# Substitutions in an antibody Fv against a heavy-metal-associated domain

The target is a heavy-metal-associated domain-containing protein from uncultured Duncaniella sp.

Target sequence: MTFKVSGMACVHCRNRVADAVSKVCGVESADVDLGKATLTVSGDMDSDAVMEAVRVAGYEIEPVEPA

Starting Fv, with heavy (HC) and light (LC) chains each numbered sequentially: VH: QVQLVQSGAEVKKPGSSVKVSCKASGGTLSDSLVSWVRQAPGQGLEWMGWITIAFDSENYAQKFQGRVIITADESSNTAYMELNSLKSEDTAVYYCAKKDLNLGPGGRISFHIELDIWGQGTMVTVSS VL: DIVLTQTPLSLPVSLGDQASISCRSSQSLLLTDGSSLLHWYLQKPGQSPKLLIYKGSNRFSGVPDRFSGSGSGTDFTLKISRVEAEDLGVYFCSQGSRNGPLTFGAGTKLELK

In silico complex, binder last:
Amino acid sequence: MTFKVSGMACVHCRNRVADAVSKVCGVESADVDLGKATLTVSGDMDSDAVMEAVRVAGYEIEPVEPA
Amino acid sequence: QVQLVQSGAEVKKPGSSVKVSCKASGGTLSDSLVSWVRQAPGQGLEWMGWITIAFDSENYAQKFQGRVIITADESSNTAYMELNSLKSEDTAVYYCAKKDLNLGPGGRISFHIELDIWGQGTMVTVSS
Amino acid sequence: DIVLTQTPLSLPVSLGDQASISCRSSQSLLLTDGSSLLHWYLQKPGQSPKLLIYKGSNRFSGVPDRFSGSGSGTDFTLKISRVEAEDLGVYFCSQGSRNGPLTFGAGTKLELK
Repeated sequence: MTFKVSGMACVHCRNRVADAVSKVCGVESADVDLGKATLTVSGDMDSDAVMEAVRVAGYEIEPVEPA
Repeated sequence: QVQLVQSGAEVKKPGSSVKVSCKASGGTLSDSLVSWVRQAPGQGLEWMGWITIAFDSENYAQKFQGRVIITADESSNTAYMELNSLKSEDTAVYYCAKKDLNLGPGGRISFHIELDIWGQGTMVTVSS
Repeated sequence: DIVLTQTPLSLPVSLGDQASISCRSSQSLLLTDGSSLLHWYLQKPGQSPKLLIYKGSNRFSGVPDRFSGSGSGTDFTLKISRVEAEDLGVYFCSQGSRNGPLTFGAGTKLELK
């Protein structure tokens, strides 16, 4: 699953997003790309739970399906 | 090569506290998860908790919740474990161990825990 | 909590023997990439544990190829094709994710007959 994440300006923001998604049931790994402003999450998890965790951490998020 | 060097053996009385240090050399702890695991004499391994240093986030085993405090000081490249209200059953060797989270550019962060570097252990003896 | 059950608890061998150690999980450890969240450590007498095998079957750096891990989901095996003296000690299986507890099997002591 890949998402667009707004408001990630620095490494601390990346770390906060990574920490937030690591607490979501079924998340196995994550790739947070500051340059592309994307979050890619791997595992067996609910996408709404991922987006909620990121929003609670203070960032705007929307789904983006890879081509 | 990264090495974890722990503070020396301690003898403590029941009801007191102990704080064990775990200093890294040959690399940084900043990108690491640092776990504390203990082993009572002749027994198996028991997880106490961990800290994810770059996330400033801790997770404690339920058995130790309220008694253990795990911290880190990035400037000294050192993690700490403090265990309060010691009892004789807390007599054990206390290990720190780490996993690198691969936080560099382009890195995929795995949330699965394999502990690849272990400290030498710190014997804590609790006796009256 | 996930329980890991190791068998046998003690495994007497002669040098040169093949050895096989079992670990069973109370819940599936299968990951979406097809690997399993199960690791193996060796603790030699008087030493700290050292990582041998991670994610079911991957040998850690510097681990000899006589060690192999196999299995998936709930049933895992560590094999030693030819036991050497430096292989003696206690073997632990382990599992954990950052969001849950880290757990260990009770250990299997590999010792000379």

Every structure and effect on binding below comes from a computational prediction, and none was measured.

## Round 1

The HC F55→W/G104→R change was predicted to hurt binding. In the starting design, HC F55 in CDR-H2 lay against N15, A18 and D19 on the target's helix, while HC G104 in CDR-H3 only grazed target R14. The variant could not be placed reliably on the target, so its contacts are unknown. Tryptophan may have been too bulky for the helix surface, or the new arginine may have been repelled by R14, but the pair did not separate these possibilities.

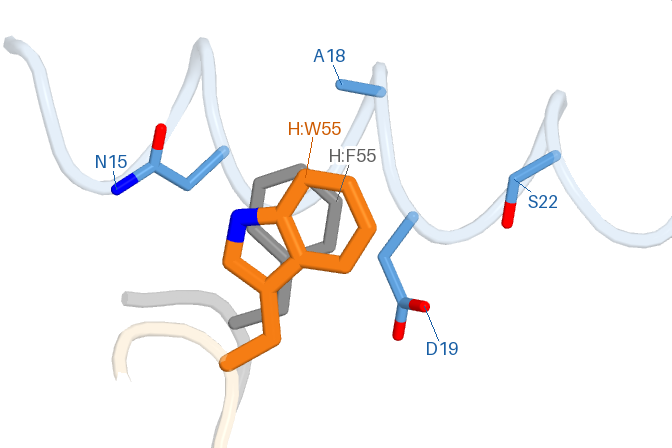
HC F55→W near target N15, A18, D19 and S22, with the old side chain in gray, the new one in orange and target residues in blue. In every panel, a dashed line is a polar contact in that particular model; the discussion ignores those that don't recur across predictions.

## Round 2

As a variant of the best design so far, HC F55→Y/LC N99→S was modelled as a weaker binder. HC Y55 still rested on target N15 and D19 but no longer on A18. In CDR-L3, LC S99 kept the asparagine's contact with target K23, and HC S57 picked up a hydrogen bond to that lysine. The lost contact with the small, nonpolar A18 was a plausible cause, although the serine could also have contributed.

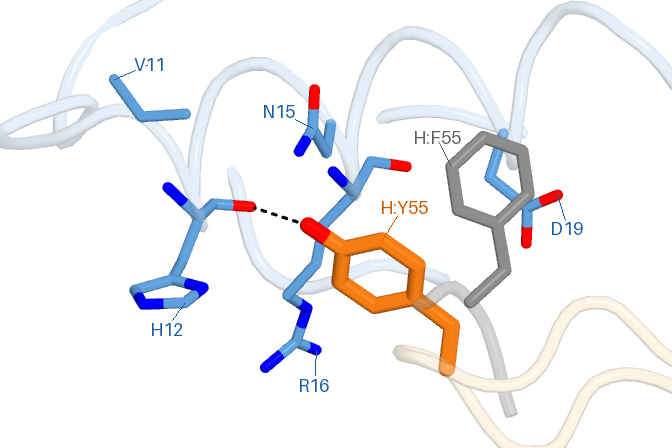
HC F55→Y with target V11, H12, N15, R16 and D19, the old binder overlaid on the new pose.

## Round 3

In silico, HC H112→G/LC T32→S left affinity about the same. HC H112 had packed against E28 on a target strand, and glycine gave up nearly all of that contact. In CDR-L1, LC S32 stopped packing against target E28 and D44, but it stayed against G43 and kept both the backbone and side-chain hydrogen bonds to E28. Serine and threonine both carry a hydroxyl, which suggests that hydrogen bonding mattered more here than the surrounding bulk.

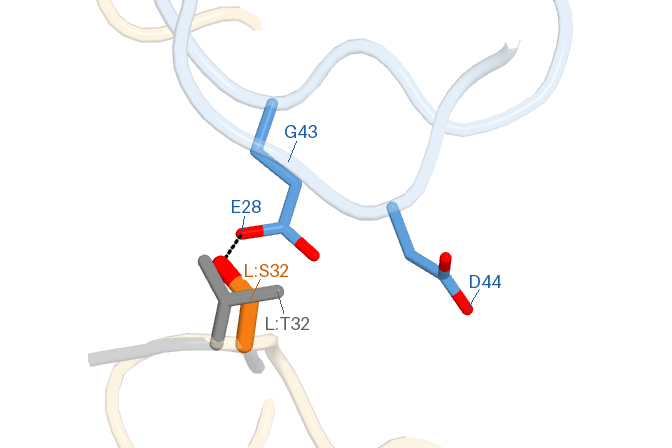
LC T32→S beside target E28, G43 and D44.

## Round 4

Given HC I109→V/F111→S, the Fv was expected to bind the target worse. Both residues had tied CDR-H3 to the target's strand through backbone-to-backbone hydrogen bonds, I109 with A30 and F111 with E28. The F111 ring also filled a patch between helix and strand formed by target V21, S22, V27, E28, S29 and A30.

No dependable pose emerged for the variant. Replacing a large, well-packed ring with a small polar group was the likelier cause, since valine is a mild change from isoleucine, but neither substitution was tested alone.

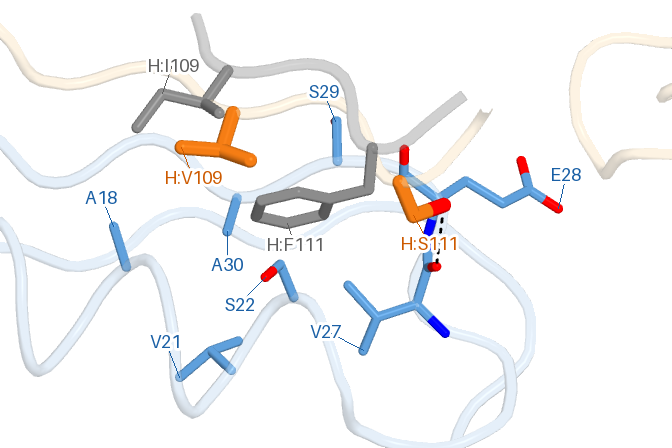
HC F111→S/I109→V with target A18, V21, S22, V27, E28, S29 and A30.

## Round 5

The HC G104→N/LC T32→Y change was computed to weaken binding. HC N104, like the glycine, hardly reached target R14. LC Y32 kept the backbone hydrogen bond to target E28 and the packing on G43 and D44, but lost its side-chain hydrogen bond and packing with E28.

Serine had preserved that bond in round 3 at no apparent cost. Tyrosine's hydroxyl sits much farther from the backbone and probably could not take over the job, though an effect of N104 remained possible.

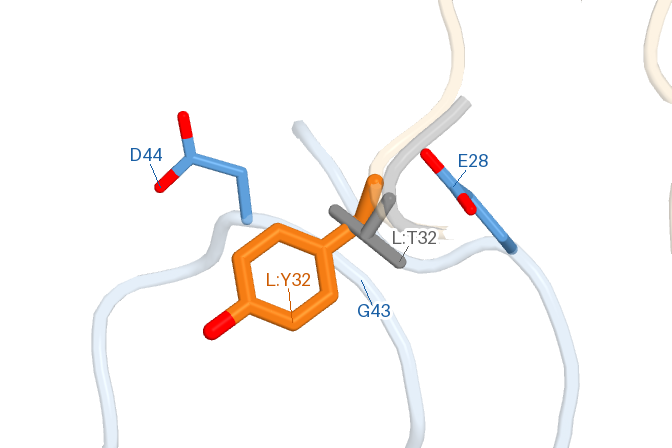
LC T32→Y next to target E28, G43 and D44.

## Round 6

Compared with the best design so far, HC G104→F/S110→T was predicted to be an equally effective binder. Even with a full aromatic ring, HC F104 only brushed target R14, and HC T110 stayed as marginal to target E28 and S29 as the serine had been. Position 104 evidently had room for a large side chain, so size alone there was an unlikely explanation for rounds 1 and 5.

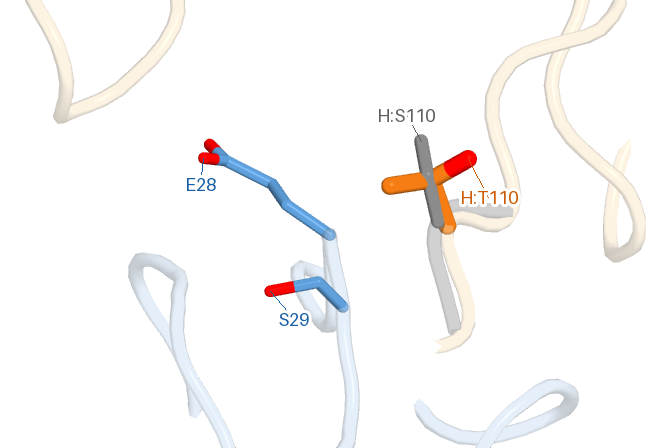
HC S110→T near target E28 and S29.

## Round 7

In silico, HC F55→Y on its own lowered affinity for the target. The phenylalanine had covered target N15, A18 and D19, whereas the tyrosine variant had no trustworthy pose. This isolated a substitution from round 2 and showed that one added hydroxyl was enough to set the design back. Together with the tryptophan in round 1, it suggested that this helix surface suits a plain phenyl ring better than a larger or more polar one.

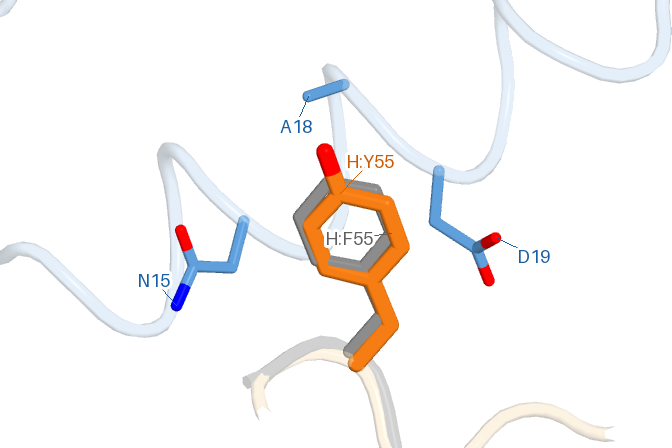
HC F55→Y with target N15, A18 and D19.

## Round 8

With HC I109→M, the Fv was expected to bind no differently. Methionine kept the backbone pairing with target A30, and its longer, flexible side chain added packing on target A18. The extra contact brought no clear benefit, which fits a position that contributes mainly through its backbone. The starting sequence remained the best design so far.

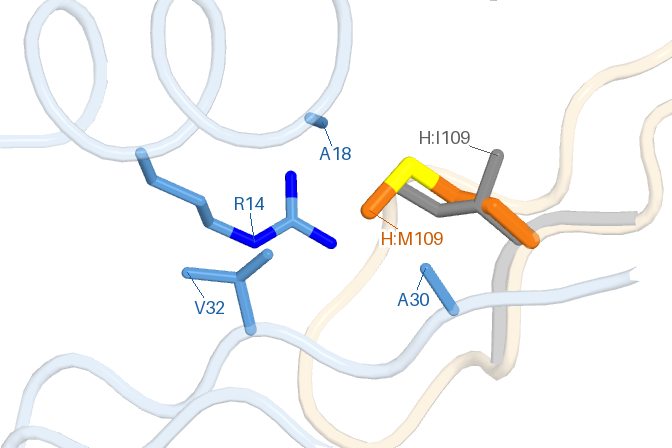
HC I109→M among target R14, A18, A30 and V32.

## Round 9

The HC H112→N/LC R98→F change was predicted to help binding, and both substitutions were carried forward. LC R98 in CDR-L3 had formed a salt bridge with target D19 and a hydrogen bond with S22. Phenylalanine gave up both and packed against S22 instead, while neighboring LC N99 gained a hydrogen bond to the backbone of target V24. HC N112 lost most of the histidine's contact with target E28.

An exposed salt bridge often contributes little because water competes for both charges, so a ring lying on the helix may have been the better trade. Round 3 had hinted that H112 was dispensable, but the gain could only be credited to the pair.

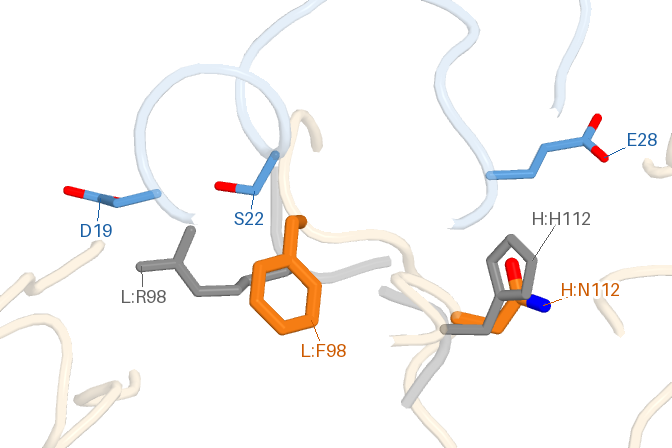
LC R98→F/HC H112→N with target D19, S22 and E28.

## Round 10

As a variant of the new best design so far, HC G106→A/LC F98→P was modelled as a much weaker binder. Neither glycine nor alanine at HC 106 made steady contact with the target. LC P98 still touched target S22, and HC R108 lost its packing on target A30.

These small changes did not explain so large a drop. Proline restricts the backbone and alanine disfavors some turns open to glycine, so either might have strained its loop.

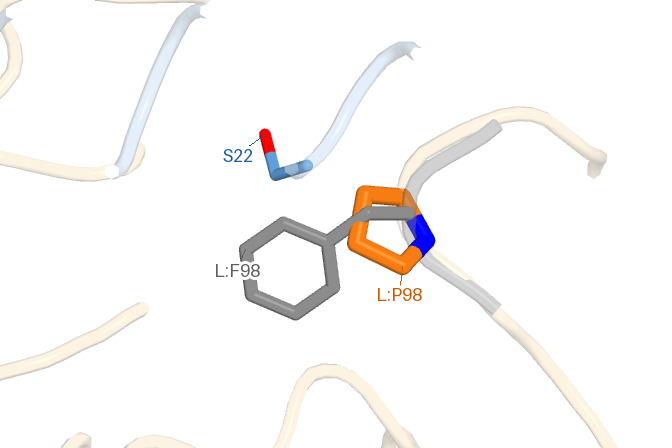
LC F98→P beside target S22.

## Round 11

In silico, HC P105→T raised affinity for the target, and it was kept. Neither residue held a steady contact with the target, so the contacts gave no reason for the gain. Removing proline's constraint may have let CDR-H3 settle more comfortably. HC R108 again lost its packing on target A30, which made that loss an unlikely cause of the drop in round 10.

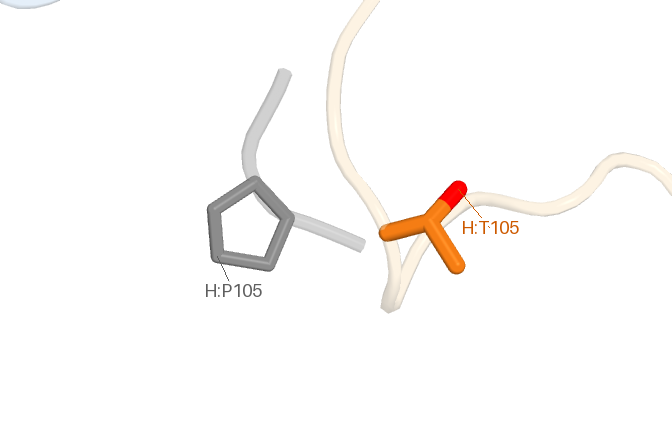
HC P105→T, with the old binder overlaid on the new pose and no target residue close enough to draw.

## Round 12

Given HC S110→Y/LC L37→R, the Fv was expected to bind better, and this became the best design so far. HC S110 had only skimmed target E28 and S29, whereas tyrosine packed against S29. Its ring offered more surface to the strand than the threonine in round 6 could. LC 37 in CDR-L1 had no steady target contact as leucine or arginine. The tyrosine was the more visible explanation, but an indirect benefit from adding positive charge against an acidic target could not be excluded.

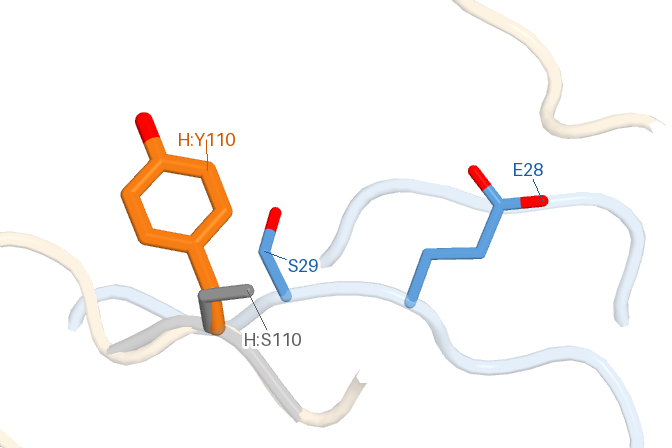
HC S110→Y with target E28 and S29.

## Round 13

The HC G107→H/LC F98→E change was predicted to hurt binding severely. HC H107 stayed at the fringe of target A30 and D31, as glycine had, and HC R108 lost its packing on D31. LC E98 still touched target S22, but it put a negative charge where the original arginine had paired with target D19. Repulsion from that aspartate was a reasonable suspect, as was the loss of a flexible glycine from CDR-H3.

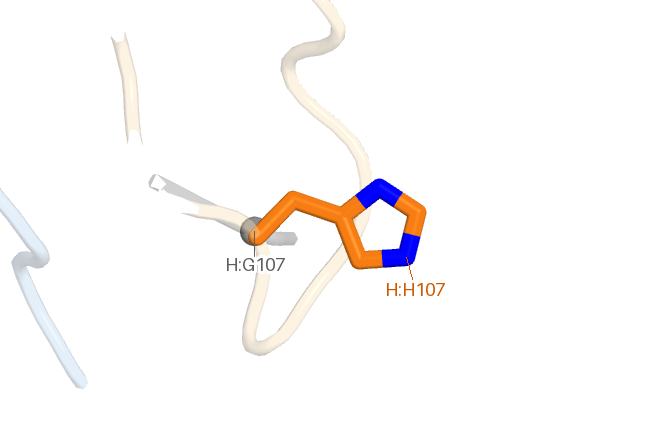
HC G107→H, with no target residue near enough to be drawn.

## Round 14

Relative to the best design so far, HC R108→H/LC F98→L was computed to be a weaker binder. HC H108 kept the arginine's hydrogen bond to target S29 and its packing on S29 and D31, but lost the bond to S42. LC L98 still packed on target S22. Elsewhere, HC S57 lost its hydrogen bonds to target D19 and K23. Leucine may have supported the fit against the helix less well than a flat ring, though the histidine could have shared the blame.

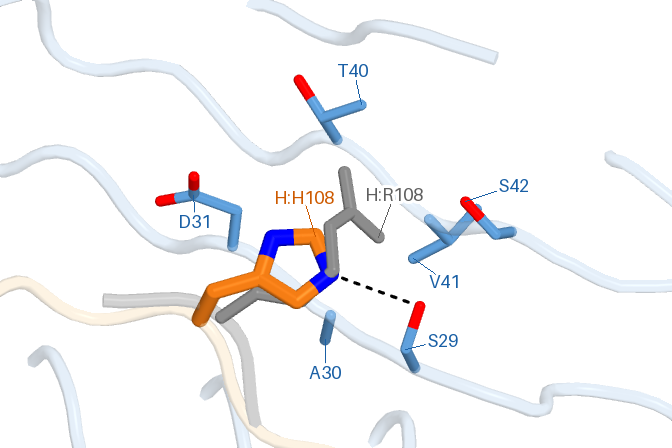
HC R108→H with target S29, A30, D31, T40, V41 and S42.

## Round 15

In silico, LC G100→R made no real difference to affinity. This CDR-L3 position had no steady contact with the target before or after the substitution. The arginine apparently found no partner, and extra positive charge was not useful here by itself. The glycine stayed.

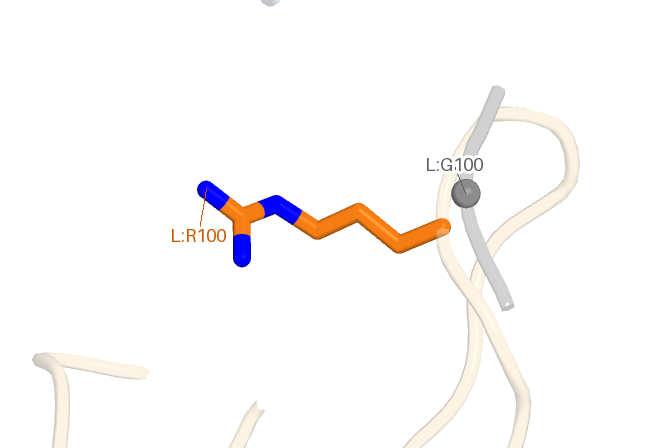
LC G100→R, with no target residue within drawing range.

## Round 16

With HC R108→T, the Fv was expected to bind about as well as before, and the substitution was not kept. Arginine had hydrogen-bonded to target S29 and S42 and packed on S29 and D31, while threonine only grazed S29, A30 and D31. Those arginine contacts therefore seemed to be worth little. In hindsight, the lost S42 bond in round 14 and the lost D31 packing in round 13 were poor explanations, which shifted suspicion toward LC 98 without proving it.

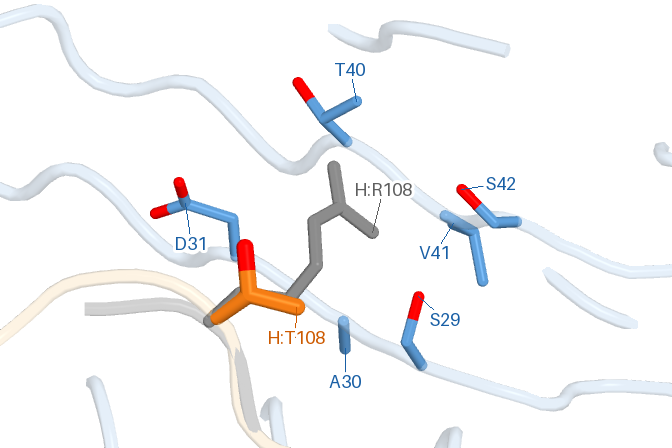
HC R108→T with target S29, A30, D31, T40, V41 and S42.

## The resulting design and what the target favors

The best design overall came from round 12 and carried HC P105→T/S110→Y/H112→N and LC L37→R/R98→F. It was predicted to bind far better than the starting Fv, with a confidently modelled interface.

Final sequence: VH: QVQLVQSGAEVKKPGSSVKVSCKASGGTLSDSLVSWVRQAPGQGLEWMGWITIAFDSENYAQKFQGRVIITADESSNTAYMELNSLKSEDTAVYYCAKKDLNLGTGGRIYFNIELDIWGQGTMVTVSS VL: DIVLTQTPLSLPVSLGDQASISCRSSQSLLLTDGSSRLHWYLQKPGQSPKLLIYKGSNRFSGVPDRFSGSGSGTDFTLKISRVEAEDLGVYFCSQGSFNGPLTFGAGTKLELK

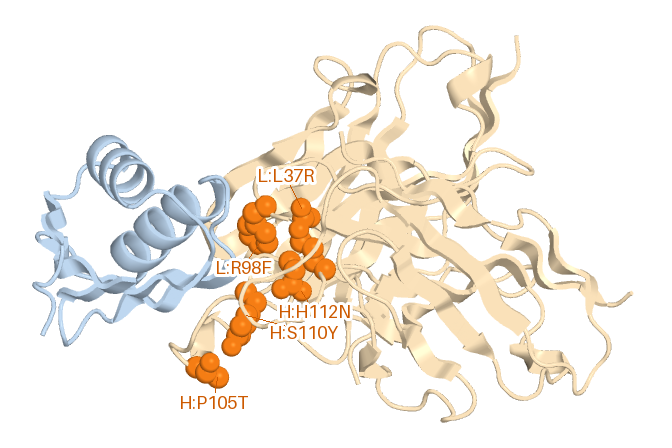
The final complex, with the target in pale blue, the binder in pale orange and side chains that differ from the start as orange spheres.

On the target's strand, the predictions favor a CDR-H3 that pairs backbone to backbone with A30 and E28 through HC 109 and 111, with the F111 ring set between strand and helix. They also favor a short hydroxyl side chain, threonine or serine, at LC 32 to bond with target E28. Tyrosine at HC 110 and threonine in place of proline at HC 105 belong to the preferred loop, while HC 108, 109 and 112 tolerated some other side chains.

On the target's helix, the predictions favor phenylalanine at HC 55, over N15, A18 and D19, and at LC 98, against S22. They argue against tyrosine at HC 55. With less certainty, because these came in pairs, they also disfavor tryptophan at HC 55, serine at HC 111, tyrosine at LC 32, proline, glutamate or leucine at LC 98, and replacing the glycines at HC 106 and 107.